The target is the thiamine biosynthesis protein ThiS from a Hadesarchaea archaeon.

Target sequence: MWFTSSPPWGEGRMRVRVRVLEELEEREVELPEGSTVRELLSALGLREGIVVVRERRVLREEERLAEGDRVRILPVAIGG

Starting binder: PSFYEREFNRFRREFERLAREFERGEASSRYLEKALVNLLKSLARLYHFVKRFYHSRELERQIRHLHRRALQLIIRVLARDD

In silico complex, binder last:
Amino acid sequence: MWFTSSPPWGEGRMRVRVRVLEELEEREVELPEGSTVRELLSALGLREGIVVVRERRVLREEERLAEGDRVRILPVAIGG
Amino acid sequence: PSFYEREFNRFRREFERLAREFERGEASSRYLEKALVNLLKSLARLYHFVKRFYHSRELERQIRHLHRRALQLIIRVLARDD
Repeated sequence: MWFTSSPPWGEGRMRVRVRVLEELEEREVELPEGSTVRELLSALGLREGIVVVRERRVLREEERLAEGDRVRILPVAIGG
Repeated sequence: PSFYEREFNRFRREFERLAREFERGEASSRYLEKALVNLLKSLARLYHFVKRFYHSRELERQIRHLHRRALQLIIRVLARDD
């Protein structure tokens, strides 16, 4: 069954709650299910100098995200 | 001490103040977030200048260490609000 309206299974989508520090608004970003931090950053147009935090932990770029994850984006990474 | 070392010491003292304010509950999370983001950006900038122009591996290491400590602190500040 193809969903344009309601597939609980097909090609899944997930929503991640994102706040870029220094901004006041948290926003929701929709990604393919199983997307990684790298794919989140790409979707936001963010490149270098970024630290992504979930709860109490810095996430690596290859780490997968899940529906309902709440992340903070910190534009403060030290290079090199 | 050099200009770079004086700047590093200023940032280190700022970090120590912010850490004390956090531990004592004397500052809002919003204030600490802003202050720590500014500190982290300043440390990153100082690191790049030291690496390119001053060439002190010791100061580079000290800056990276302080930056890590500041990052750990801002993560704790963020977790307090969650």

All structures and binding outcomes here are computed from models of the binder with its target, not measured.

## D82Q

Does D82Q give better affinity than the parent, the best design so far? No, predicted affinity is far poorer. D82, the binder's last residue, forms salt bridges with the target's R70 and R72. With neutral glutamine there, the binder cannot be placed reliably on the target, which suggests that the negative charge helps anchor it. The starting design remains the parent.

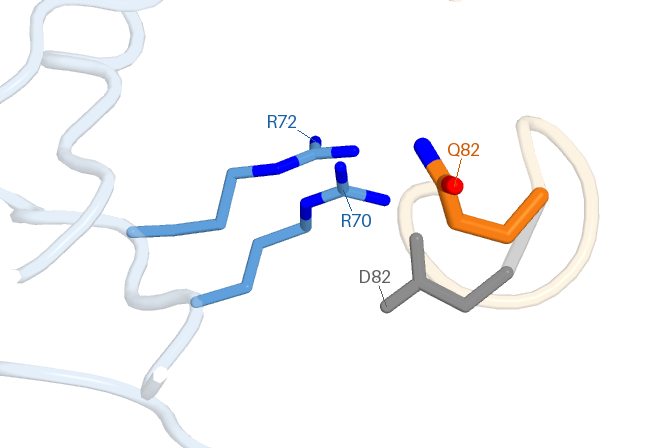
D82Q beside target R70 and R72, with the old side chain in gray, the new one in orange and target residues in blue. Only one of the repeated predictions is pictured each time, with dashes for its possible hydrogen bonds; the discussion ignores those that don't recur across predictions.

## Y47A+D82Q

What consequence does Y47A+D82Q have for binding? Predicted binding becomes much weaker. Alanine removes the ring that binder Y47, on helix 2, rests against target I78, and no dependable complex emerges. Since D82Q is damaging alone, the effect of Y47A is unknown.

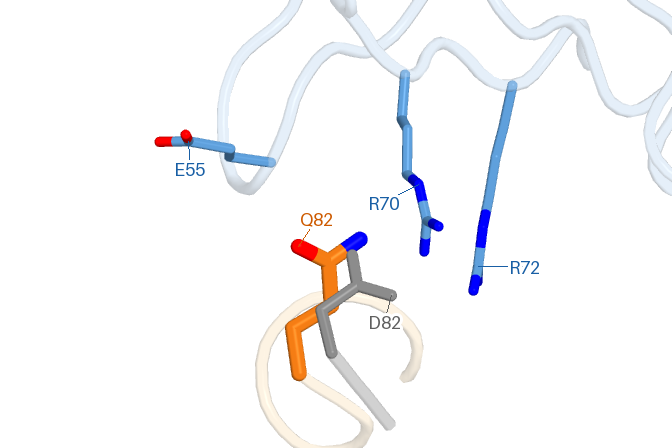
The D82Q substitution with target E55, R70 and R72.

## K41Q

Is K41Q an upgrade over the parent? No, it is predicted to be a large downgrade. K41, on binder helix 2, makes a salt bridge with target E22. Glutamine is polar but uncharged, and losing that attraction may be why the variant has no well-defined binding position.

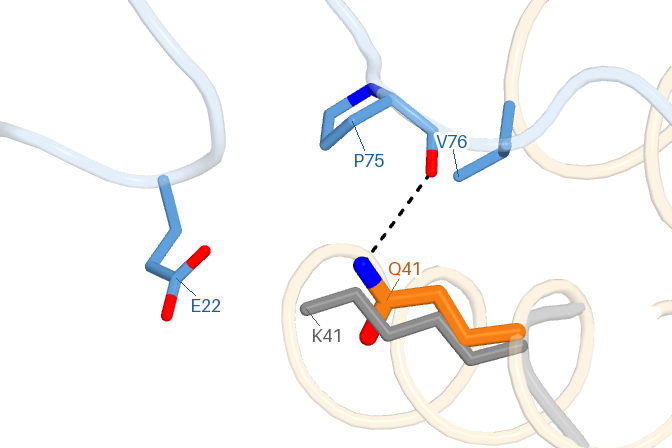
K41Q with target E22, P75 and V76.

## K34R+V37F

What's the binding verdict on K34R+V37F? Unfavorable: predicted binding is much weaker. On the parent's helix 2, K34 has no lasting target contact, while V37 lies against target L21 and E22. The variant's placement is too uncertain to show what goes wrong, and neither substitution can be singled out.

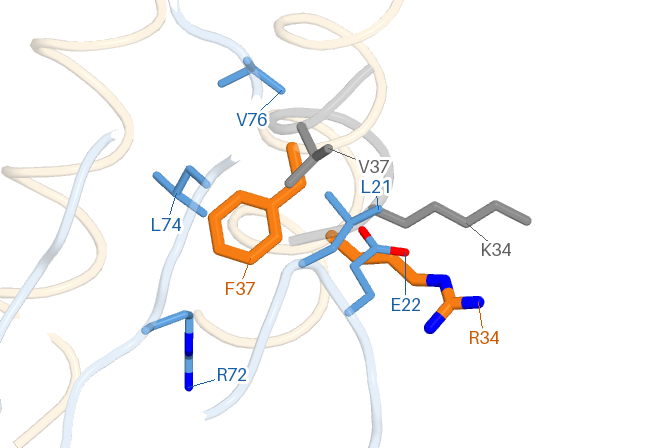
K34R+V37F with target L21, E22, R72, L74 and V76.

## I75A+D82Q

How is binding affected by I75A+D82Q? Very negatively, in the prediction. I75, on binder helix 3, nestles against target V53 and R56, and alanine offers them much less surface. The modeled complex is unreliable, but D82Q alone could account for that.

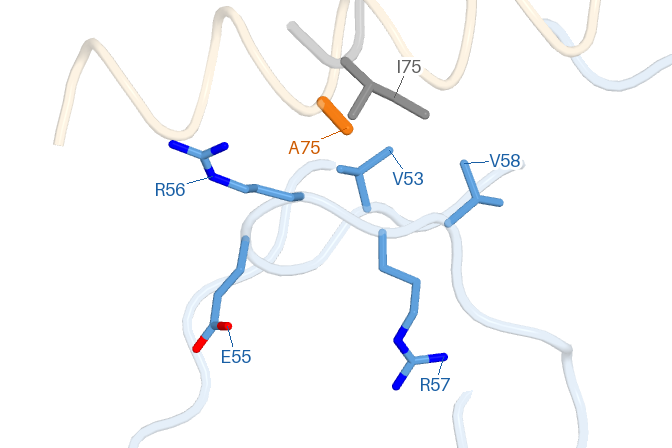
I75A with target V53, E55, R56, R57 and V58.

## Y47M+I63F

Does Y47M+I63F improve on the parent's affinity? No, computed affinity is far poorer. In the parent, Y47 sits against target I78 and I63 only grazes it. Removing one ring and adding another may disturb the fit around I78, though without a trustworthy complex the cause stays open.

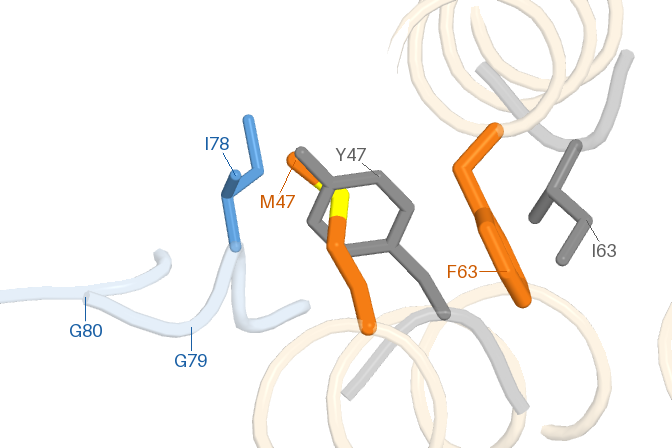
Y47M+I63F with target I78, G79 and G80.

## H67Y+L71H

What does H67Y+L71H do to binding? It is expected to become much weaker. On binder helix 3, H67 hydrogen-bonds to the backbone of target V76 and touches A77 and I78, while binder L71 meets target V51. The variant finds no convincing placement. A polar histidine may suit V51 poorly, or tyrosine may fit badly at 67, but the effects cannot be separated.

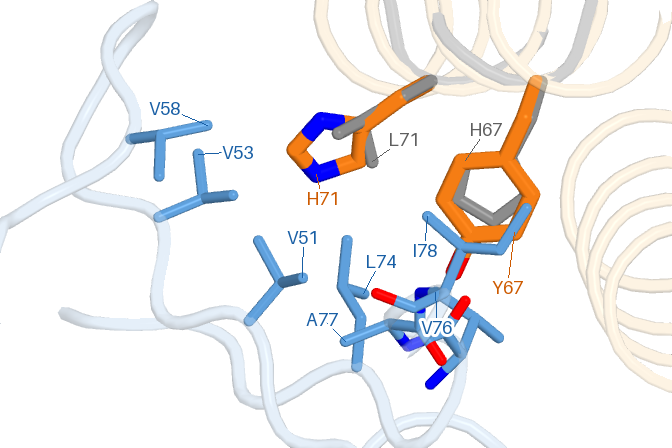
H67Y+L71H laid onto the parent's pose, with target V51, V53, V58, L74, V76, A77 and I78.

## D82R

Is D82R an upgrade for binding? No, it is a steep predicted downgrade. A positive side chain replaces the aspartate that pairs with target R70 and R72, and the binder's position becomes uncertain. Repulsion may contribute, but neutral glutamine also does badly, so loss of the negative charge is the simpler explanation.

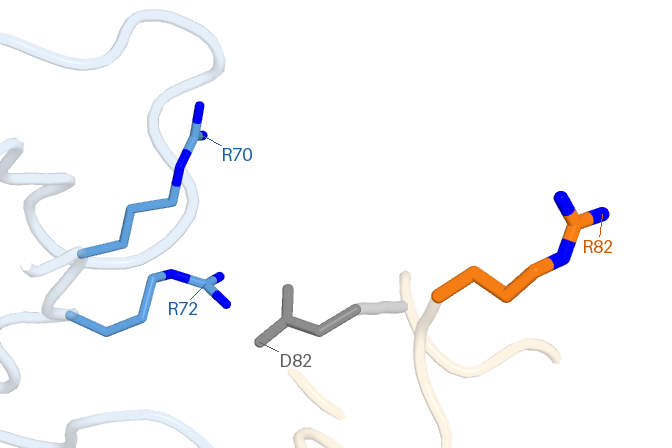
D82R with target R70 and R72.

## N38R+R76E

What's the verdict on N38R+R76E? Favorable: predicted binding is stronger. Binder position 38, on helix 2, makes no consistent target contact before or after. On helix 3, R76 has none either, whereas E76 lightly brushes target R56. Swapping a positive charge for a negative one near that arginine plausibly helps, although neither substitution is tested alone. Both are carried into the new parent.

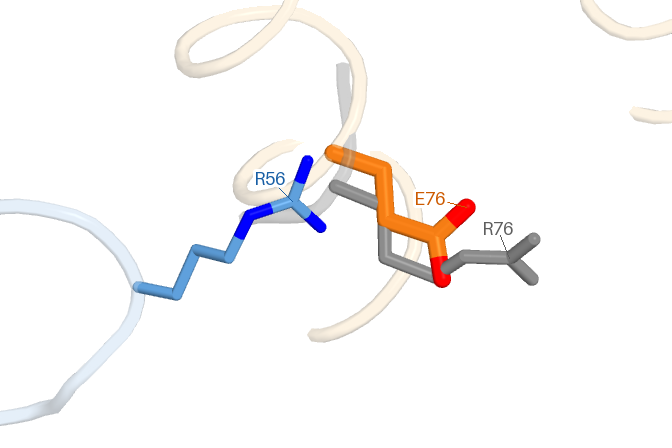
R76E with target R56.

## Y47F

How is binding affected by Y47F? Hardly at all, in the prediction. Phenylalanine lies against target I78 as tyrosine does, suggesting that the hydroxyl adds little. The parent keeps Y47.

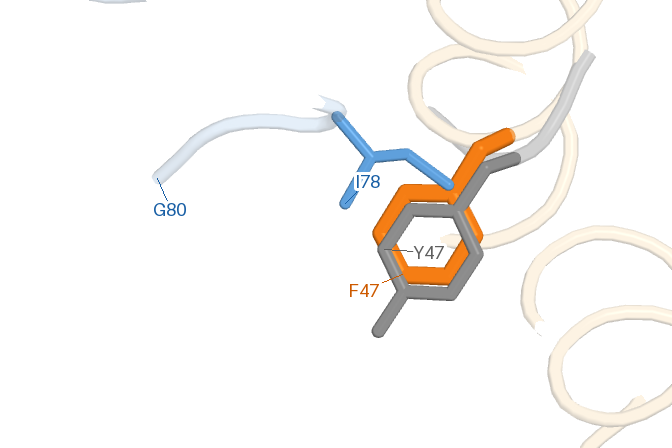
Y47F with target I78 and G80.

## K51R

Does K51R give better affinity than the parent has? No, predicted affinity is about equal. K51, on binder helix 2, has no regular partner on the target, and arginine only just reaches target G80. Elsewhere, binder L71 loses contact with target V51 at no evident net cost. The parent keeps K51.

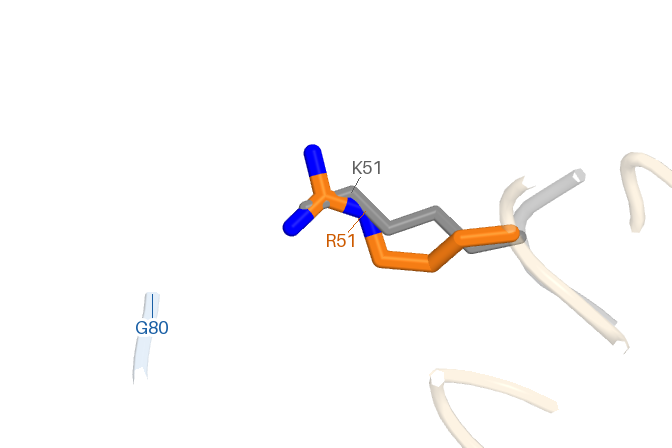
K51R with target G80.

## H67F

What consequence does H67F have for binding? Predicted binding becomes stronger. Phenylalanine stays against target I78 but gives up histidine's contact with A77 and its hydrogen bond to the V76 backbone. Meanwhile, binder K41 gains packing against target P75 and V76, and binder A44 loses touch with target I78. This largely nonpolar loop seems to reward a hydrophobic ring more than the hydrogen bond. H67F joins the parent.

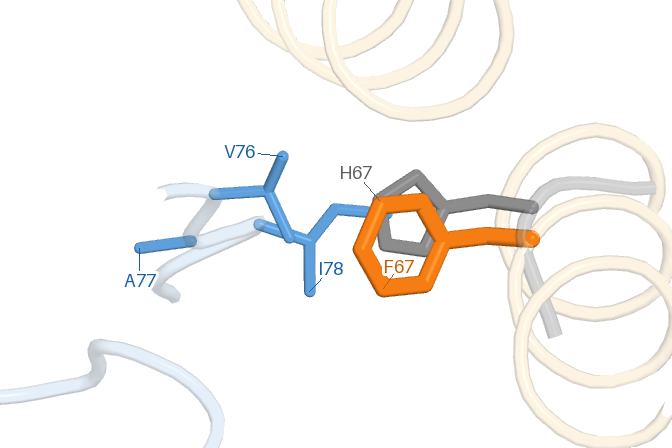
H67F with target V76, A77 and I78.

## F67W

Is F67W an upgrade over the parent? No, it is a sideways move in predicted binding. The larger ring keeps the contact with target I78 and also reaches V51 and A77, but binder L71 comes away from target V51. The gain and loss may cancel, and F67 stays.

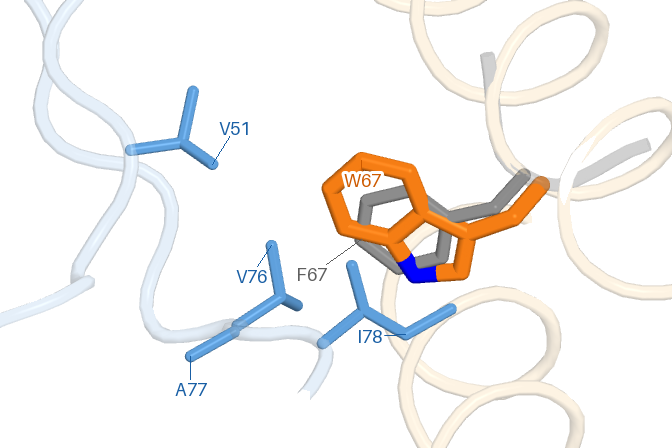
F67W with target V51, V76, A77 and I78.

## E33D+K51V

What's the binding verdict on E33D+K51V? Unfavorable: modeled binding is much weaker. E33, on binder helix 2, forms a salt bridge with target R19 and leans on L21. Aspartate has the same charge but is one carbon shorter, and it only skims both residues. Binder position 51 makes no steady contact as lysine or valine, so lost reach at 33 is the likelier cause, though K51V cannot be excluded. Neither is kept.

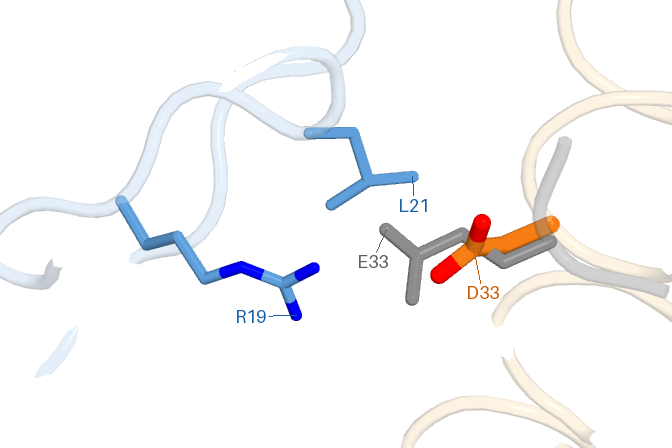
E33D with target R19 and L21.

## V37F

How is binding affected by V37F? Positively, according to the prediction. In this parent, V37 touches target L21, E22 and P75. Phenylalanine keeps those neighbors and extends to L74 and V76. Binder K41 loses its packing against target P75 and V76, and binder I74 leaves target L21, but the ring's wider hydrophobic coverage apparently outweighs this. V37F is carried forward.

The same substitution fares badly alongside K34R in the starting design. Either K34R or the different parent could explain the contrast, so a poor pair does not condemn each of its members.

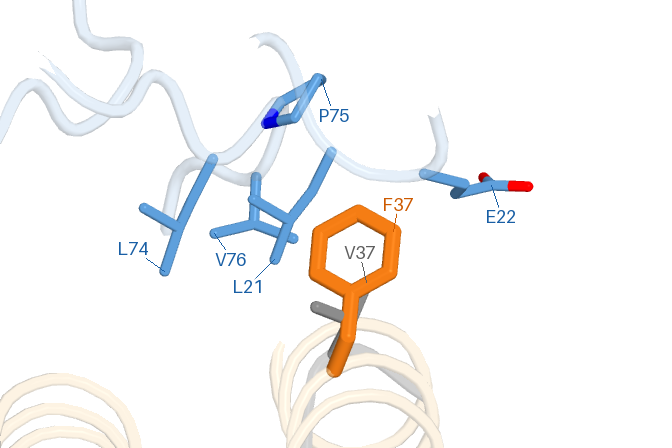
V37F with target L21, E22, L74, P75 and V76.

## A79Q

Does A79Q give the binder better affinity? No, predicted affinity is far poorer. A79, on binder helix 3, sits against target R56. Glutamine keeps that contact and adds a hydrogen bond to the backbone of target E55. However, binder D82 loses its salt bridge with target R70, and binder R30 no longer rests on target L24. The longer side chain may shift the binder enough to cost more than the new bond provides, and A79 is retained.

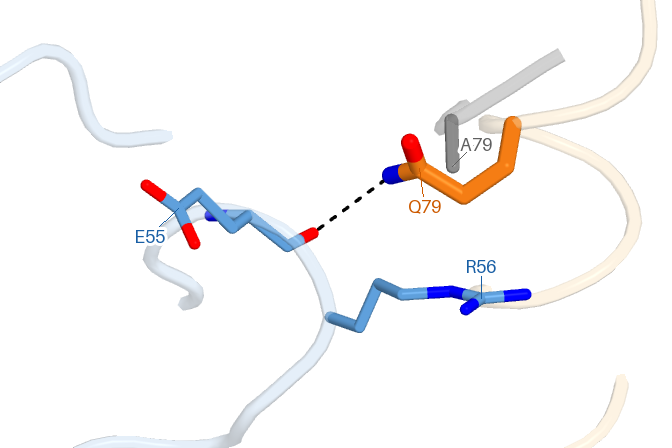
A79Q with target E55 and R56.

## What the predictions favor

The best design overall is N38R+R76E+H67F+V37F, which is predicted to bind far better than the starting design and has a confidently modeled interface.

Final sequence: PSFYEREFNRFRREFERLAREFERGEASSRYLEKALFRLLKSLARLYHFVKRFYHSRELERQIRHLFRRALQLIIEVLARDD

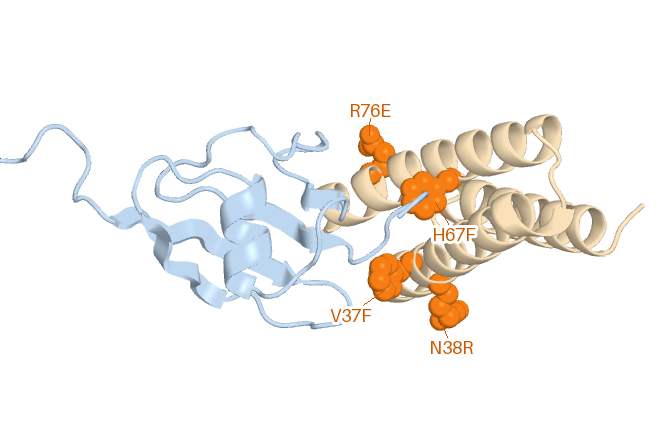
The final complex, with the target in pale blue, the binder in pale orange and side chains that differ from the start as orange spheres.

The predictions favor hydrophobic side chains on binder helices 2 and 3 covering target L21 and the stretch from L74 to I78. Phenylalanine suits binder positions 37 and 67, with no further gain from tryptophan at 67, and either tyrosine or phenylalanine serves at 47. Binder L40, L71, I74, I75 and L78 add packing, though none is tested alone.

Around this patch, the predictions favor charges that complement the target's. Binder D82 pairs with target R70 and R72, and binder E33 reaches target R19. Binder E76 forms a salt bridge with target R56 in the final model. Binder K41 is worth keeping given its importance in the starting design, although its bridge to target E22 is not among the final contacts.

The changes to avoid are neutralizing or reversing the charge at binder position 82, placing glutamine at 41, enlarging A79 to glutamine and, probably, shortening E33. In these models, nonpolar coverage and intact salt bridges appear to count for more than a hydrogen bond to the target's backbone.